# Stepwise mutation of a nanobody against a Fluviicoccus ATP cone protein

The target is an ATP cone domain-containing protein from Fluviicoccus.

Target sequence: MTTPAIRLGPSTLRKRNGDTAAFDLNKIERAITAAGEGIDEFGPAMAWMLAHAVEVYLADLKELDTAQVQDMVEQQLMEAGYFRTARAFILQRERRRVERLTAGL

Starting nanobody, numbered sequentially along the chain: QVQLQESGGGLVQAGGSLRLSCAKSGRNVDLLVMGWFRQAPGKEREFVAAINWKTDSTNYADSVKGRFTILRDKGMNTAYLQMNSLEPEDTAVYYCAAIYWSYSSPKLKWFWGQGTQVTVSS

All structures and binding outcomes described here are computed, not measured.

## Step 1. V33W and W101D

Binder V33, in CDR1, rests against the target's helical M49, H52 and A53, while W101, in CDR3, contacts target Y57. Together, V33W and W101D reduce predicted binding, and the starting design remains the running best. The complex cannot be modelled reliably. Tryptophan may crowd the helix, or aspartate may forfeit aromatic packing, but the two effects are not separated.

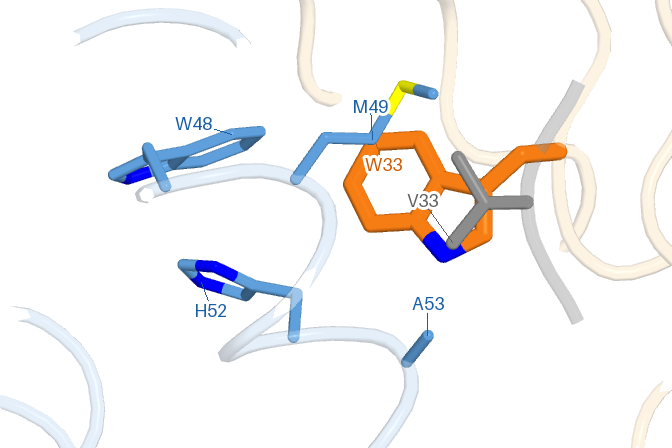
V33W with target W48, M49, H52 and A53, showing the old side chain in gray, the new one in orange and target residues in blue. These views use one predicted model apiece and draw its polar contacts as dashes; some don't hold up in repeat predictions, and the text doesn't count them.

## Step 2. T55L

T55L replaces a CDR2 threonine that touches target L8. The variant is inferior by the score and is dropped. Its placement on the target is uncertain. Although leucine could in principle pair with another leucine, it may be too large for this site.

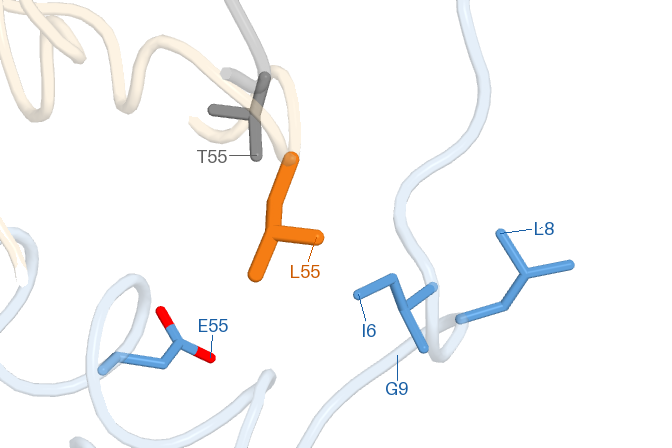
T55L beside target I6, L8, G9 and E55.

## Step 3. N52D and L108Y

Binder N52, in CDR2, hydrogen-bonds to target H52, and L108, in CDR3, lies against target A53, Y57 and Q76. With N52D and L108Y, predicted binding is reduced, so neither is kept. No dependable binding mode emerges. Exchanging a hydrogen-bond donor for a negative charge could be responsible, as could the bulk of the tyrosine ring.

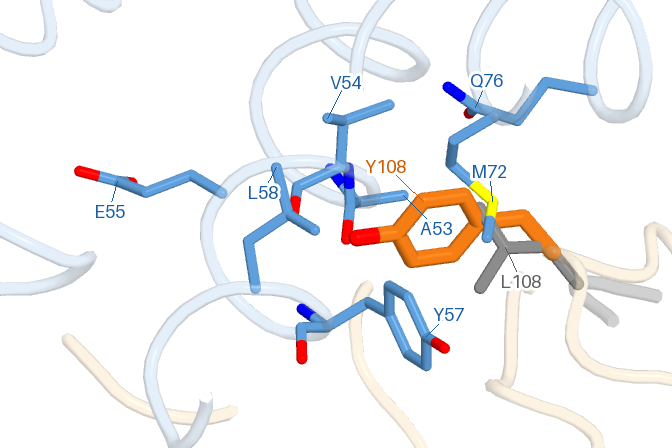
L108Y, overlaid on the earlier design's pose, among target residues including A53, Y57, M72 and Q76.

## Step 4. I99V

I99V trims one carbon from a CDR3 side chain that meets target M49 and A53. The result is inferior to the running best by the score, and I99 stays. The new contacts are unresolved, but valine may be too short to fill the space against the helix.

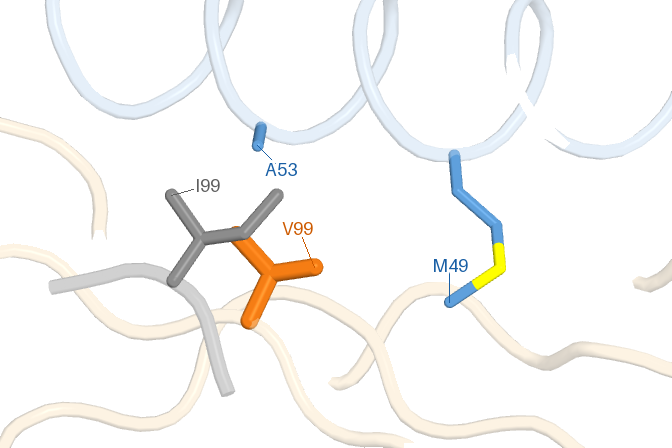
I99V with target M49 and A53.

## Step 5. V33I and K107N

V33I enlarges the binder residue facing target M49, H52 and A53, while K107N replaces a CDR3 lysine that forms a salt bridge with target E79. Predicted binding is reduced, and the pair is discarded. The model gives no trustworthy arrangement. A neutral asparagine cannot keep the ion pair, though crowding by isoleucine may also contribute.

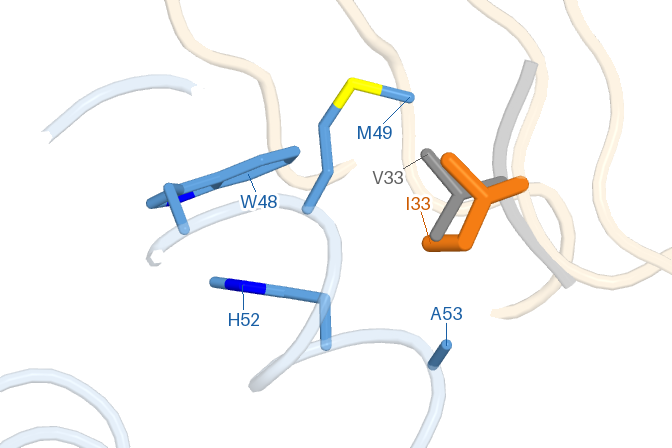
V33I facing target W48, M49, H52 and A53.

## Step 6. V33M

V33M places a longer, flexible side chain where the binder's valine meets target M49, H52 and A53. This mutation is inferior by the score and is not retained. Its geometry is uncertain. Every tested variant with a larger residue here fares worse, suggesting limited room, although only this one isolates the position.

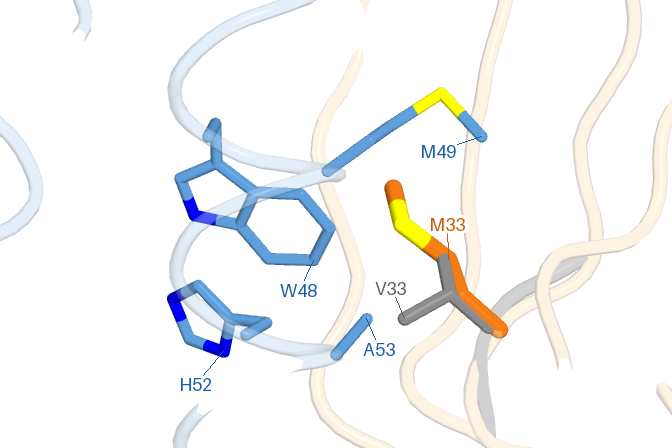
V33M, overlaid on the earlier design's pose, with target W48, M49, H52 and A53.

## Step 7. L32I and N59A

Binder L32, in CDR1, contacts target A53 and V56, and N59, in CDR2, lies against target W48. Combining L32I with N59A reduces predicted binding, leaving the starting design in place. The variant cannot be positioned with confidence. Isoleucine branches closer to the backbone and may fit less well, or alanine may lose contact with the target's tryptophan.

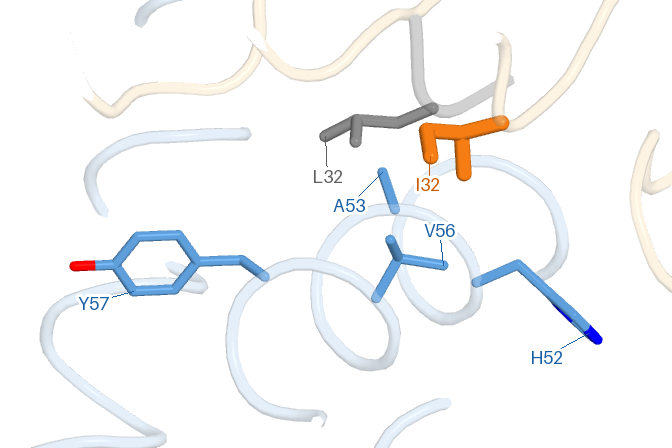
L32I near target H52, A53, V56 and Y57.

## Step 8. L108I

L108I reshapes the CDR3 residue touching target A53, Y57 and Q76. Predicted binding is improved, and this variant becomes the running best. I108 keeps target Y57 and Q76 but loses A53, so the contacts alone do not explain the gain. The two side chains are isomers, and the different branching may suit the surface or the loop conformation better.

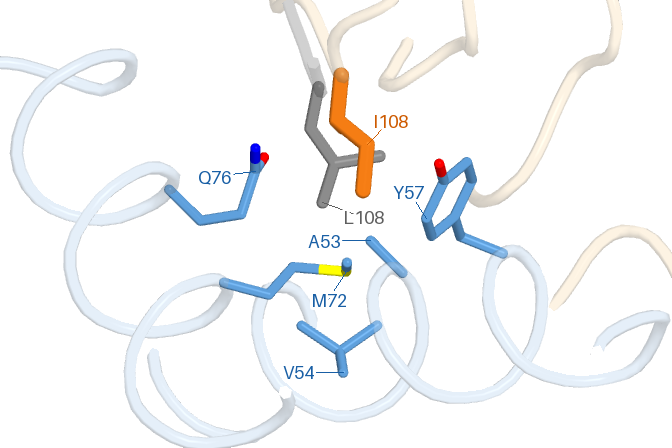
L108I with target A53, V54, Y57, M72 and Q76.

## Step 9. N59Q and K107E

N59Q lengthens the binder amide beside target W48, and K107E reverses the charge of the lysine paired with target E79. The variant is far inferior by the score and is rejected. No reliable complex is obtained. Repulsion between the two glutamates is a plausible cause, consistent with step 5, but neither step changes K107 alone.

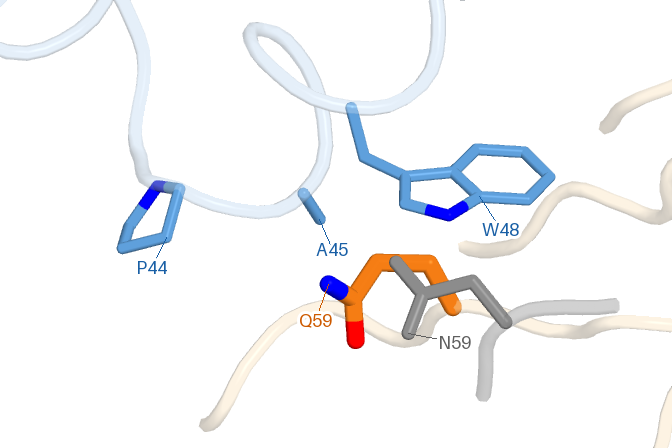
N59Q beside target P44, A45 and W48.

## Step 10. A50Y

Binder A50, in CDR2, sits against target W48 and M49. A50Y greatly reduces predicted binding, and the alanine is kept. The binding mode becomes uncertain, probably because a space suited to a methyl group cannot hold an aromatic ring.

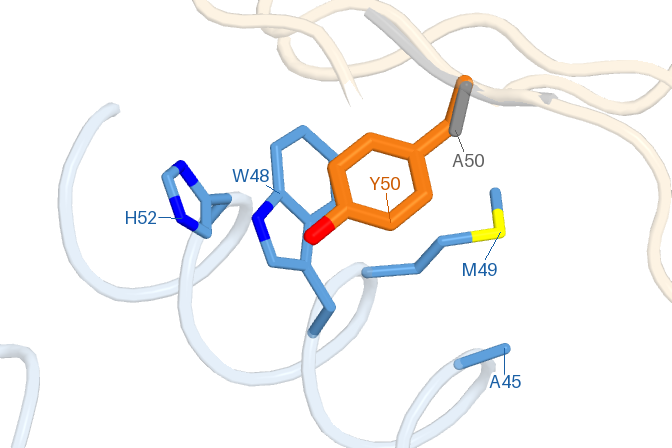
A50Y, overlaid on the earlier design's pose, with target A45, W48, M49 and H52.

## Step 11. N59D

N59D turns the binder amide lying on target W48 into a similarly shaped carboxylate. By the score, the result is inferior, and the running best stands. D59 still contacts the tryptophan, so lost contact is not the explanation. Partly shielding a charge from water beside the ring may be costly.

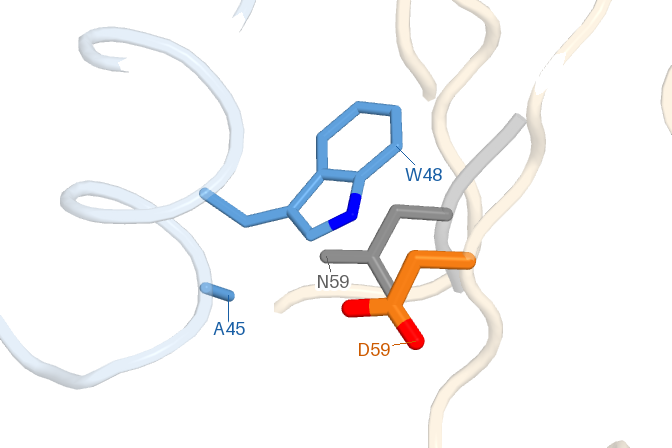
N59D with target A45 and W48.

## Step 12. A50M

A50M substitutes a flexible hydrophobic chain for the binder alanine next to target W48 and M49. Predicted binding is sharply reduced, and the mutation is dropped. The model does not settle on a placement. Since methionine and tyrosine both fare badly despite their different chemistry, size is the likely constraint.

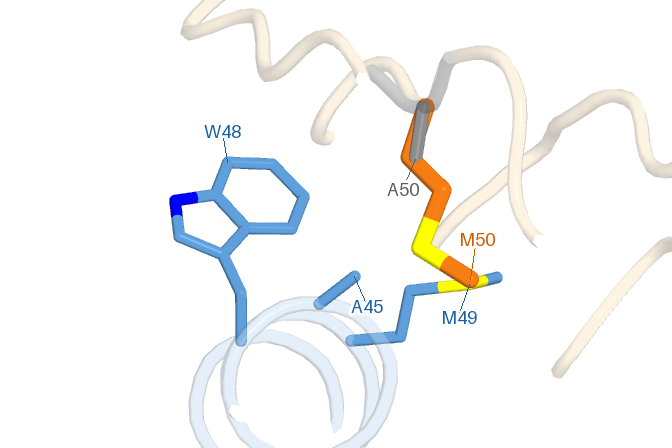
A50M, overlaid on the earlier design's pose, with target A45, W48 and M49.

## Step 13. K54R

K54R preserves the positive charge of a CDR2 residue that touches target V56. The variant is superior by the score, and K54R joins L108I in the running best. R54 retains that contact, reaches target R7, L8 and A59, and forms a salt bridge with target E55. Arginine's longer reach and broad guanidinium group probably let it combine packing with charge pairing.

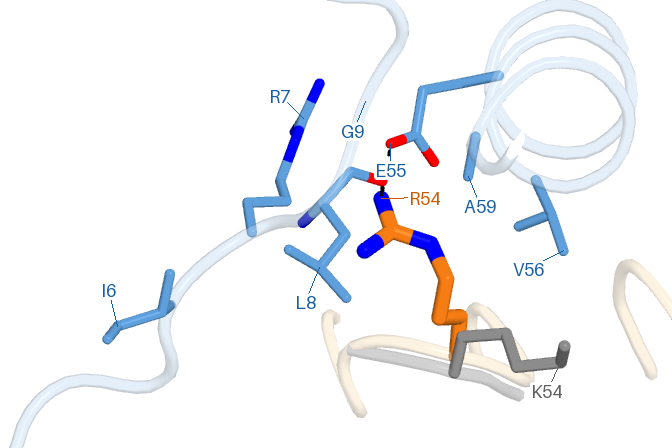
K54R among target residues including R7, L8, E55, V56 and A59.

## Step 14. T58G

T58G removes the side chain of a CDR2 residue that only grazes target W48. Predicted binding is essentially unchanged, and the mutation is not adopted. G58 makes similarly faint contact, suggesting that the threonine adds little to the interface.

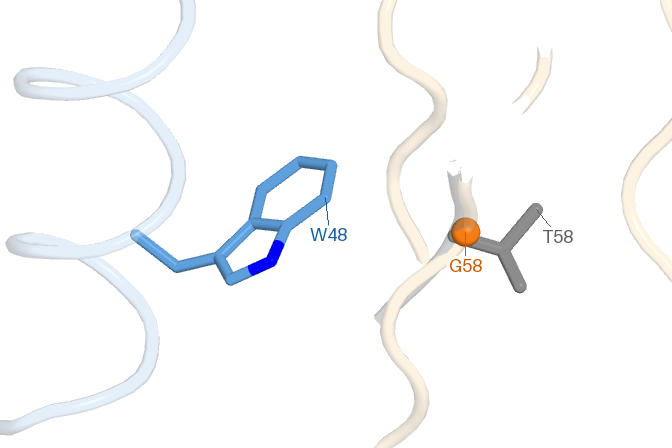
T58G near target W48.

## Step 15. S57I and W110Q

Binder S57, in CDR2, has marginal contact with target W48 and H52. W110, in CDR3, lies against target M46, M49, L50, E79 and A80 and hydrogen-bonds to target Q76. S57I and W110Q together improve predicted binding, and both are carried forward.

I57 remains peripheral, while Q110 keeps target M46 and A80 and hydrogen-bonds to Y82 in a target loop. Elsewhere, binder I99 gains target L50, binder W112 gains target M46, and binder F47 loses target M49. The smaller glutamine may let neighboring side chains settle differently, but the gain cannot be assigned to either mutation alone.

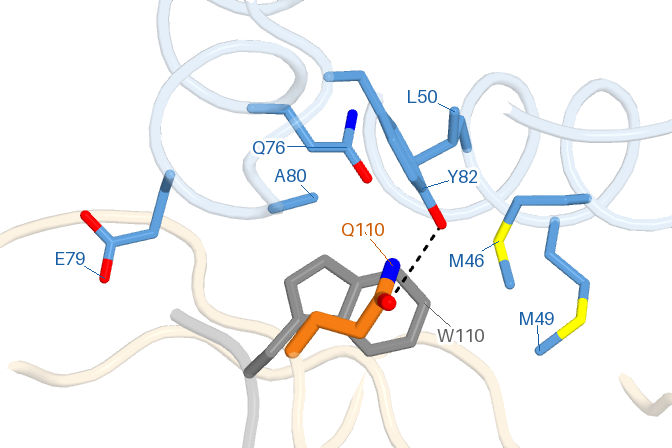
W110Q with target M46, M49, L50, Q76, E79, A80 and Y82.

## Step 16. T55S

In the running best, binder T55 only brushes target E55. T55S, which removes a methyl group, is about equal by the score and is not kept. S55 has no persistent target contact, so the light touch it gives up probably matters little.

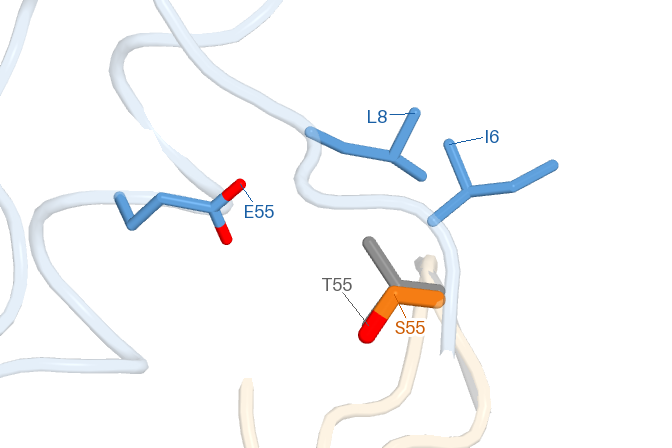
T55S near target I6, L8 and E55.

## Step 17. N52Y

Binder N52 now hydrogen-bonds to both H52 and E55 of the target. With N52Y, predicted binding is greatly reduced, and the asparagine stays. No credible arrangement is found. Tyrosine probably cannot reproduce the short amide's hydrogen bonds and may collide with the helix.

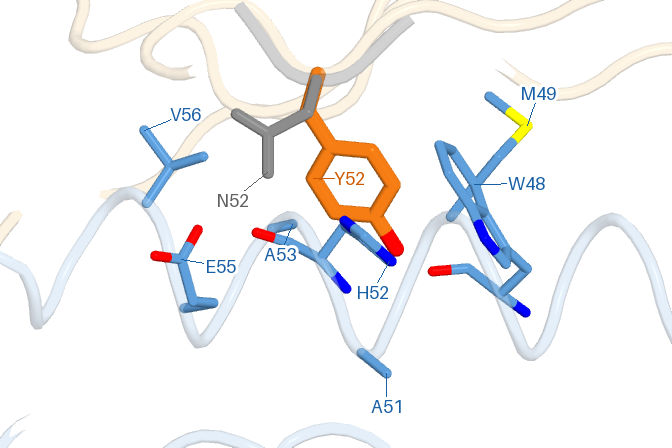
N52Y, overlaid on the earlier design's pose, among target residues including W48, H52, E55 and V56.

## Step 18. T55S and W101F

T55S shortens the binder residue at the fringe of target E55, and W101F shrinks the CDR3 ring resting on target Y57. Predicted binding is roughly unchanged, so the running best is retained. S55 again lacks a steady partner, while F101 maintains contact with the tyrosine. Because T55S alone is neutral, the smaller aromatic ring appears sufficient.

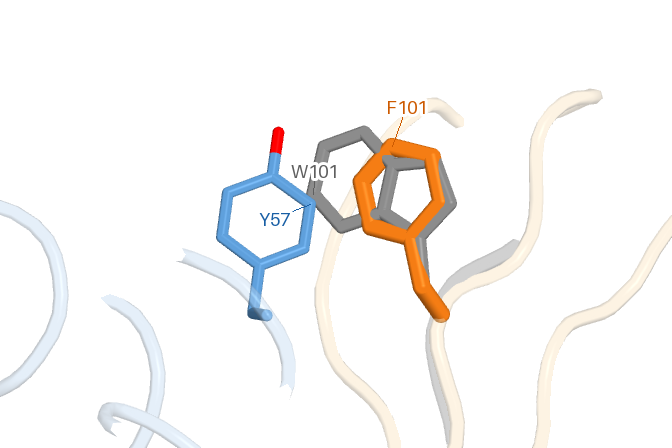
W101F beside target Y57.

## Final design

The best design overall comes from step 15 and carries K54R, S57I, L108I and W110Q. It is far superior to the starting nanobody by the score, although its interface is predicted with only moderate confidence.

Final sequence: QVQLQESGGGLVQAGGSLRLSCAKSGRNVDLLVMGWFRQAPGKEREFVAAINWRTDITNYADSVKGRFTILRDKGMNTAYLQMNSLEPEDTAVYYCAAIYWSYSSPKIKQFWGQGTQVTVSS

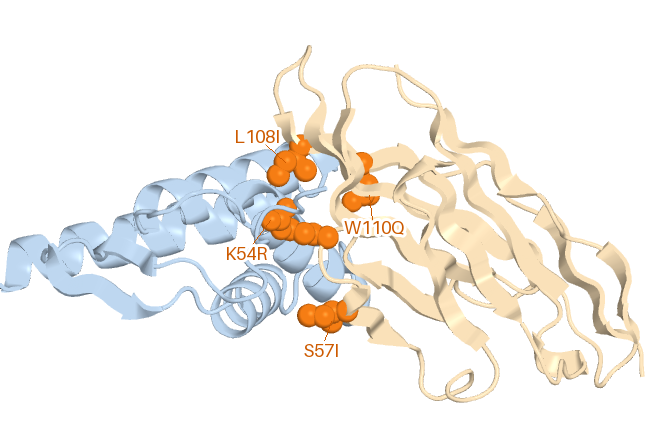
The final complex, with the target in pale blue, the binder in pale orange and side chains that differ from the start as orange spheres.

## What the predictions favor

The predictions favor close hydrophobic packing along the target helix from A45 to Y57. Binder L32, V33, A50 and I99 supply it, supported by the untested framework residues F37, F47 and W112. The preferred sizes are alanine at binder position 50, valine at 33 and isoleucine rather than valine at 99. Isoleucine outperforms leucine at 108, finally lying against target M72 and Q76, and either tryptophan or phenylalanine serves at 101.

Around this core, the models favor neutral amides at binder position 52, bonding to target H52 and E55, and at 59, against target W48. Glutamine at 110 reaches target Y82, although it is tested only alongside S57I. Lysine at 107 pairs with target E79 and appears worth keeping. Arginine is preferred to lysine at 54, though in the final model it contacts only target V56 and A59, without its earlier salt bridge.

The clearest changes to avoid are added bulk at binder positions 33, 50 and 52 and a negative charge at 59, and probably at 107. Peripheral positions 55 and 58 tolerate smaller residues without benefit, whereas leucine at 55 reduces predicted binding.